Q: The target is the bacterial large ribosomal subunit protein uL22: MEAKAVARYIRMAPRKSRVIVDLIRGKYVDEAMETLRFTGRRAAGPVQKVLASAIANAKVKFDAKVDILYIKEAFVDKGPTLRRFMPRAMGRATRINKMTSHITVVVAERQ

The starting nanobody, numbered sequentially, is: QVQLVESGGGLVQPGRSLRLSCAASGYDISLGKSAWYRQAPGKQRELVASIRGDSGIEYADSVKGRFTISRDNGKNTVYLQMNSLKPEDTAVYYCNVGGETYWGQGTQVTVSS

All structures and binding outcomes here come from computational assessment of predicted interfaces, not from measurement.

What do the binder substitutions S30E and G53K do?

A: They are predicted to destabilize the complex greatly. Originally, S30 in CDR1 and G53 in CDR2 both hydrogen-bond through their backbones to the target's loop residue D67. The variant has no reliable pose, perhaps because long side chains crowd this close approach.

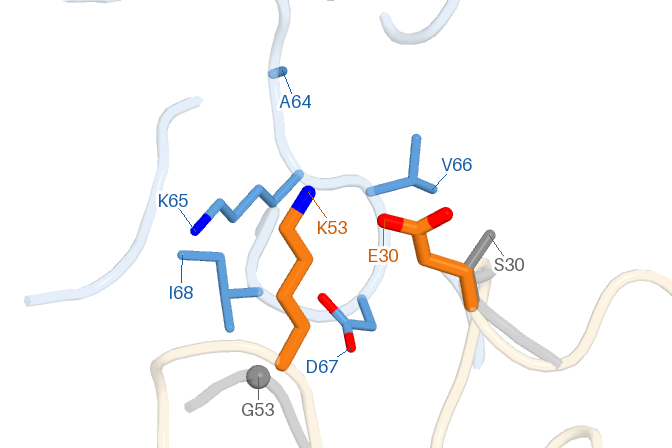
S30E and G53K on the earlier pose near target D67, with old side chains gray, new ones orange and target residues blue. Dashes in these pictures mark polar contacts in a single prediction; the discussion ignores those that don't recur across predictions.

Q: What about S30N with G53H?

A: This pair is also predicted to destabilize the complex severely. Both residues can form hydrogen bonds, but the original links to target D67 use the binder's backbone, so extra polar groups may only add bulk.

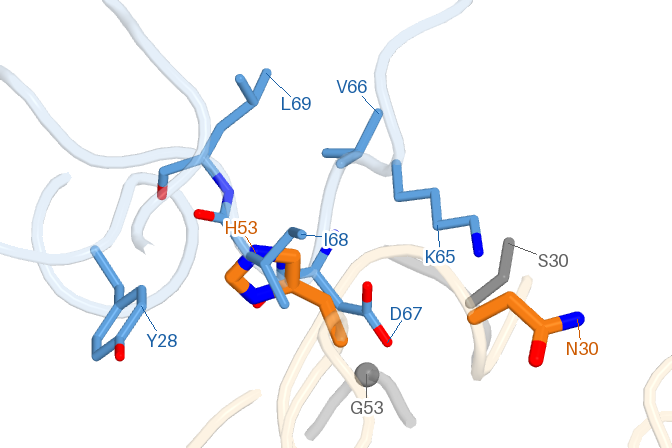
S30N and G53H on the earlier pose, near target V66 and D67.

Q: And G53M with D54Q?

A: Strong destabilization is predicted, with no dependable pose. Methionine enlarges position 53, while glutamine removes the charge behind CDR2's salt bridge from D54 to target K65. Either could be responsible.

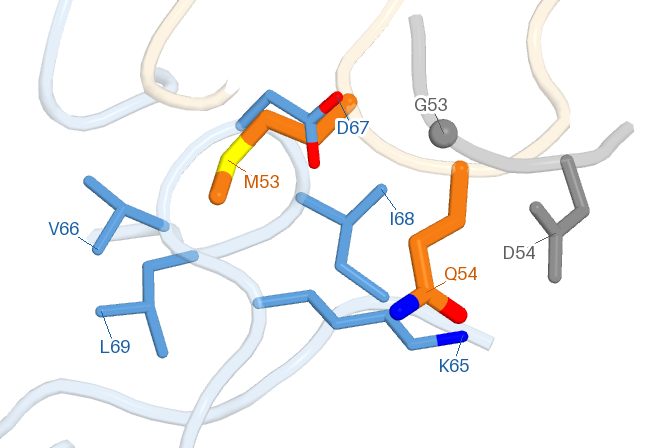
G53M and D54Q on the earlier pose, near target K65 and D67.

Q: How does R52I with G53L fare?

A: It is predicted to destabilize the complex sharply. R52 in CDR2 forms salt bridges with the target's helical D30 and E31, rests against Y28 and D67, and hydrogen-bonds to D67's backbone. Isoleucine cannot supply those polar interactions.

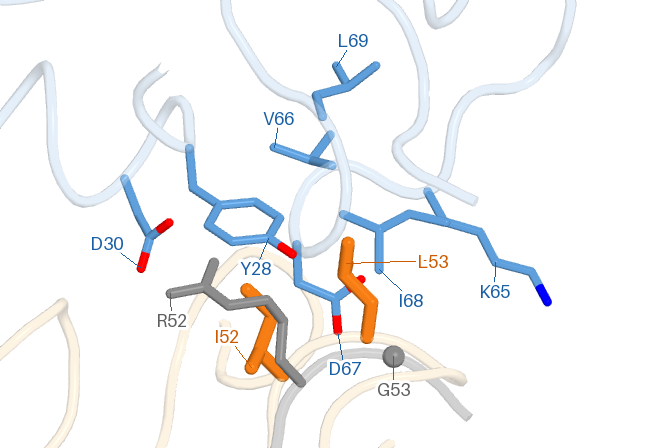
R52I and G53L on the earlier pose, near target Y28, D30 and D67.

Q: What happens with D54E and E100T?

A: They are predicted to stabilize the complex, and this variant becomes the working design. E54 keeps the salt bridge to target K65. In CDR3, T100 retains the backbone hydrogen bond to target E34 and adds another hydrogen bond to it. Removing a negative charge beside that glutamate may also help, though neither substitution is tested alone.

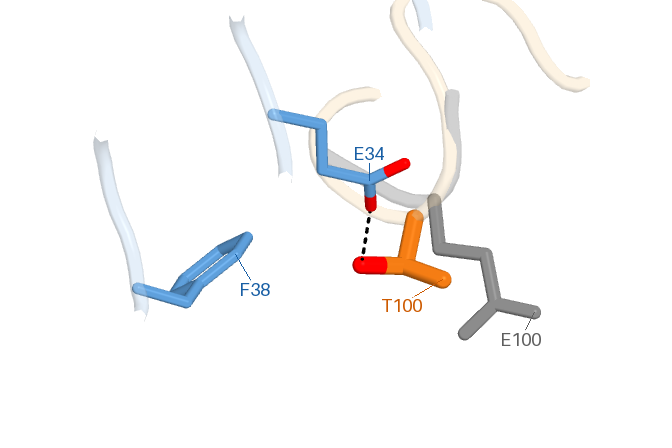
E100T beside target E34 and F38.

Q: What about S30H and G32R?

A: The complex is predicted to be greatly destabilized. G32 in CDR1 only grazes target D30 and D67. Arginine would complement their charge, but no credible pose emerges, so it or the histidine may not fit.

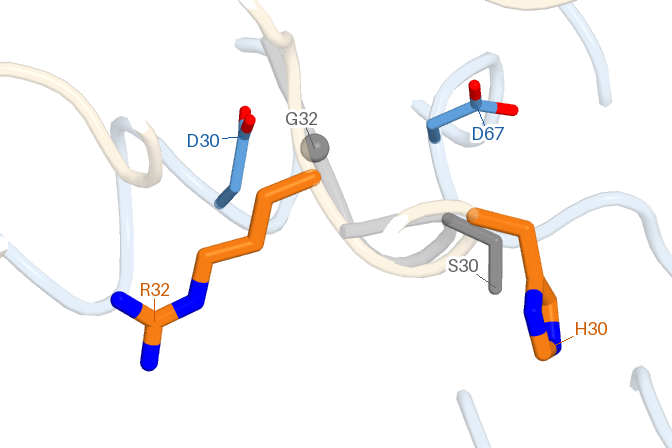
S30H and G32R near target D30 and D67.

Q: And S30N with R52F?

A: These are predicted to destabilize the complex heavily. Phenylalanine might lie against target Y28, but cannot reproduce arginine's salt bridges to D30 and E31.

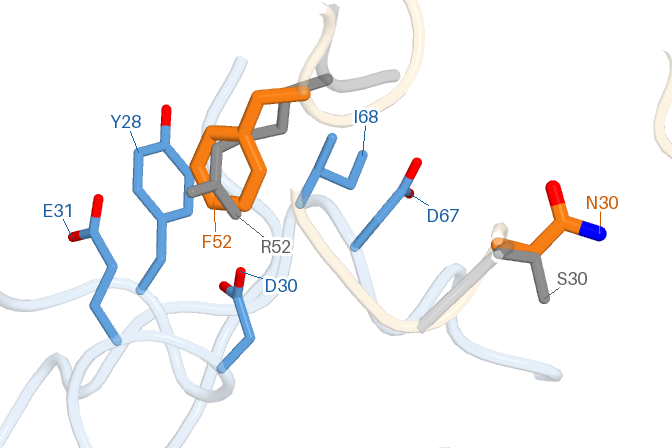
S30N and R52F on the earlier pose, near target Y28, D30 and E31.

Q: What do G53N and T100E do?

A: A large destabilization is predicted. T100E gives up threonine's extra bond to target E34, but the starting design holds a pose with that same glutamate. The loss of a reliable pose here therefore casts suspicion on G53N.

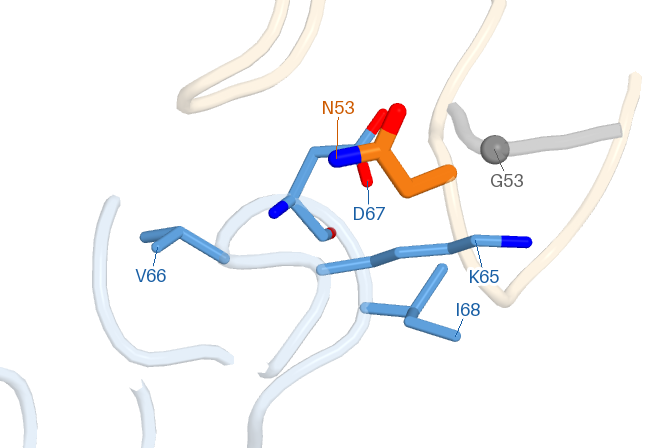
G53N on the earlier pose, near target V66 and D67.

Q: How about G53D with G99S?

A: This variant is predicted to destabilize the complex markedly. Aspartate at 53 would bring a negative charge toward target D67. G99 in CDR3 barely reaches target E34, and serine's effect there cannot be separated out.

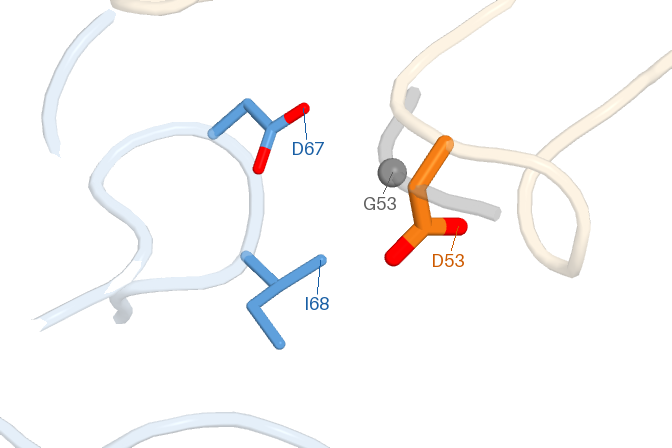
G53D beside target D67 and I68.

Q: And R52N with G99T?

A: Together they are predicted to destabilize the complex severely. Asparagine is polar, but probably too short, as well as uncharged, to replace arginine at target D30 and E31. Threonine also adds bulk near target E34.

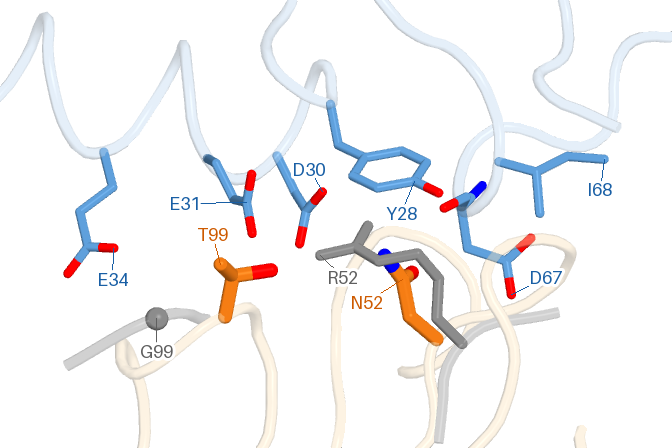
R52N and G99T on the earlier pose, near target D30, E31 and E34.

Q: What about G32M and R52Y?

A: The prediction is strong destabilization, without a trustworthy pose. Methionine puts a large nonpolar group near target D30 and D67, while tyrosine removes the positive charge facing D30 and E31.

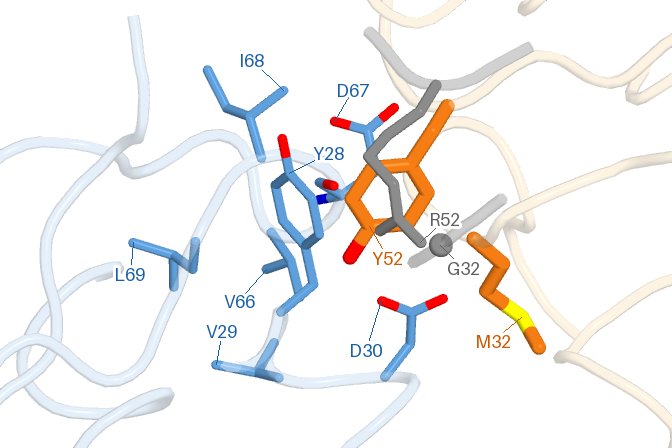
G32M and R52Y on the earlier pose, near target Y28, D30 and D67.

Q: How does R52F with G53Q fare?

A: It too is predicted to destabilize the complex greatly. The binder gives up arginine's salt bridges and gains a side chain where its backbone meets target D67.

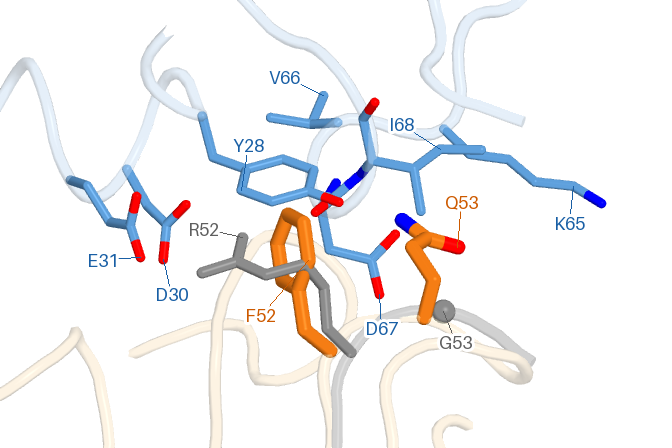
R52F and G53Q on the earlier pose, near target D30, E31 and D67.

Q: What happens with L31F and S55R?

A: The pair is predicted to stabilize the complex and is carried forward. In CDR1, F31 sits against target V66 as leucine does, and its larger ring may cover more nonpolar surface. In CDR2, S55 has no persistent target contact, whereas R55 just brushes target Q111. These small differences do not establish which substitution helps.

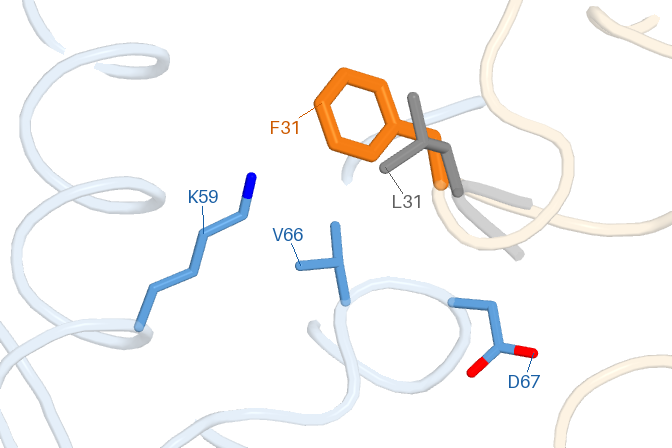
L31F near target K59, V66 and D67.

Q: And F31L with G32S?

A: They are predicted to destabilize the complex sharply. Leucine at 31 contacts target V66 in earlier designs, so the missing pose suggests that even serine is poorly tolerated at 32.

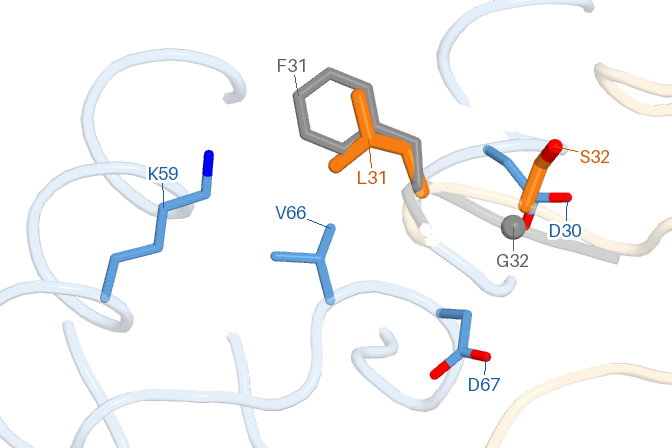
F31L and G32S on the earlier pose, near target D30, V66 and D67.

Q: What about G32S with K33R?

A: Again, severe destabilization is predicted. K33 in CDR1 hydrogen-bonds to target D30 through its backbone, and arginine preserves its charge. G32S, shared with the previous variant, is the likelier cause.

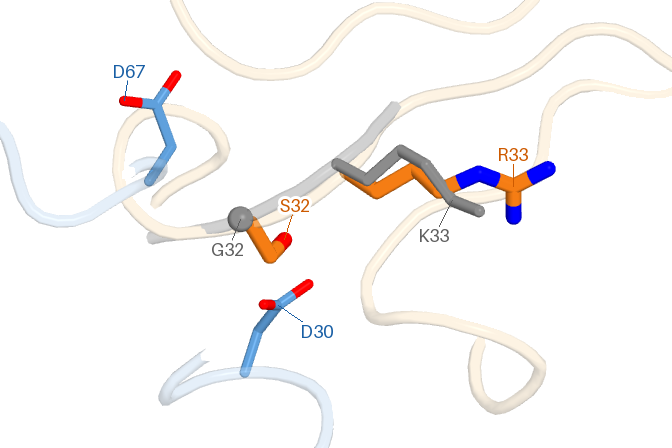
G32S and K33R on the earlier pose, near target D30 and D67.

Q: What do R52Y and T100V do?

A: The complex is predicted to be heavily destabilized. Valine resembles threonine in shape but lacks a hydroxyl to offer target E34, and tyrosine again forfeits the salt bridges at 52.

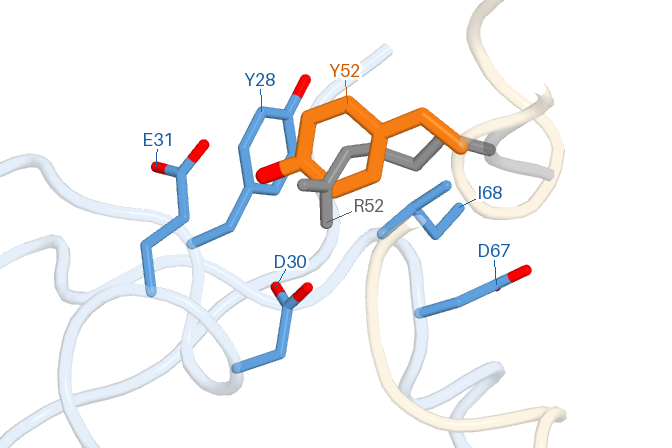
R52Y on the earlier pose, near target Y28, D30 and E31.

Q: And F31I with T100N?

A: This variant is predicted to destabilize the complex greatly. Isoleucine stays nonpolar and asparagine polar, so their shapes may be wrong for target V66 and E34, respectively. With no reliable pose, the cause remains unclear.

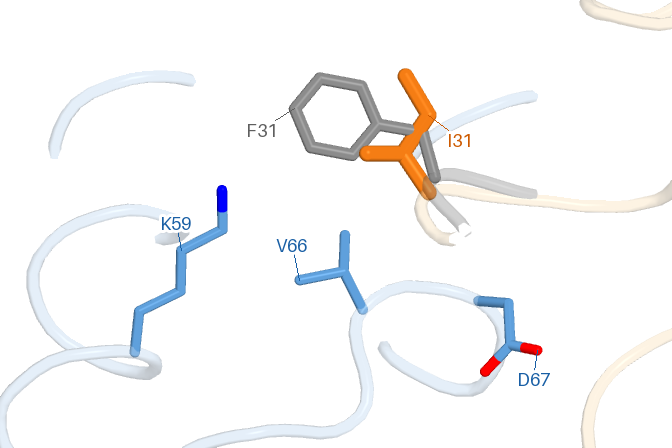
F31I near target K59, V66 and D67.

Q: How about E58K with T101I?

A: These are predicted to stabilize the complex and join the working design. In CDR3, T101 touches and hydrogen-bonds to target R37. I101 loses that bond but packs against E34, R37 and F38, and this broader coverage of the helix plausibly helps. Position 58 in CDR2 makes no lasting contact either way, though a charge effect is possible. Binder R52 also stops packing against target D67.

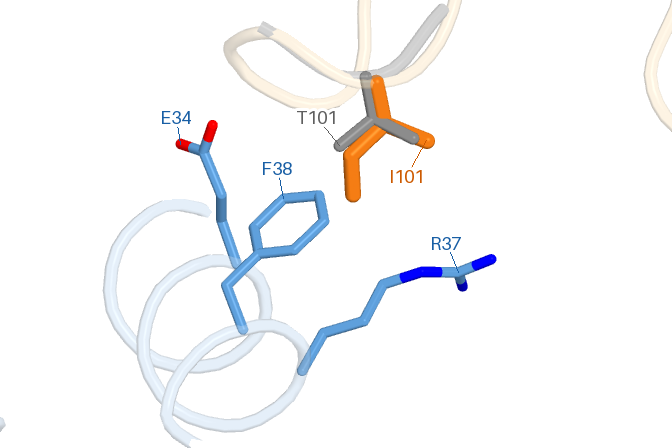
T101I beside target E34, R37 and F38.

Q: And G32T with G53L?

A: They are predicted to destabilize the complex severely, so the working design stays. Both glycines near target D67 gain branched side chains, which may keep the binder's loops from approaching closely.

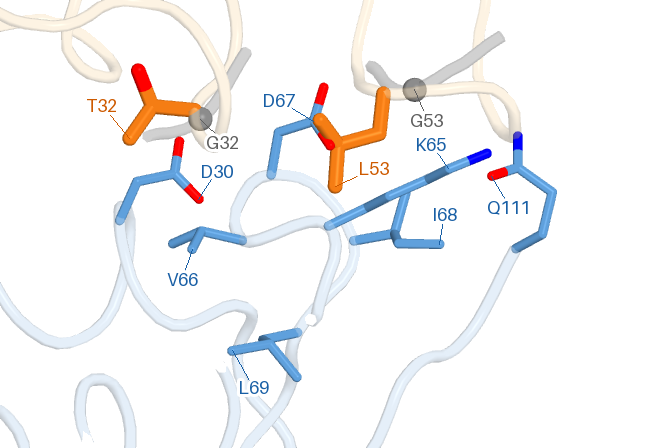
G32T and G53L on the earlier pose, near target D30 and D67.

Q: Which design is best overall?

A: The one carrying L31F, D54E, S55R, E58K, E100T and T101I, which is predicted, with a confident pose, to form a far more stable complex than the start: QVQLVESGGGLVQPGRSLRLSCAASGYDISFGKSAWYRQAPGKQRELVASIRGERGIKYADSVKGRFTISRDNGKNTVYLQMNSLKPEDTAVYYCNVGGTIYWGQGTQVTVSS

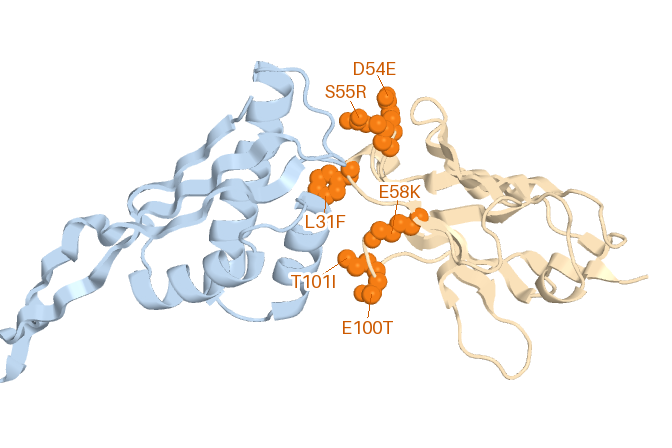
The final complex, with the target pale blue, the binder pale orange and substituted side chains as orange spheres.

Q: What does this target want from a binder?

A: The predictions favor close backbone contact with its acidic residues: binder S30 and G53 bond to D67, and K33 to D30. Complementary charges surround these bonds, with binder R52 pairing with D30 and E31, framework R71 with D67, and an acidic residue at 54 with K65.

They also favor nonpolar packing on both sides. Binder F31 ends up against target V29, D30, M33, I55 and V66, and I101 against E34, R37 and F38. At 100, small, polar threonine suits target E34.

Avoid enlarging S30, G32 or G53, or replacing R52. Every variant doing so is predicted to destabilize the complex greatly, although the substitutions always come in pairs, so their individual effects remain inferred.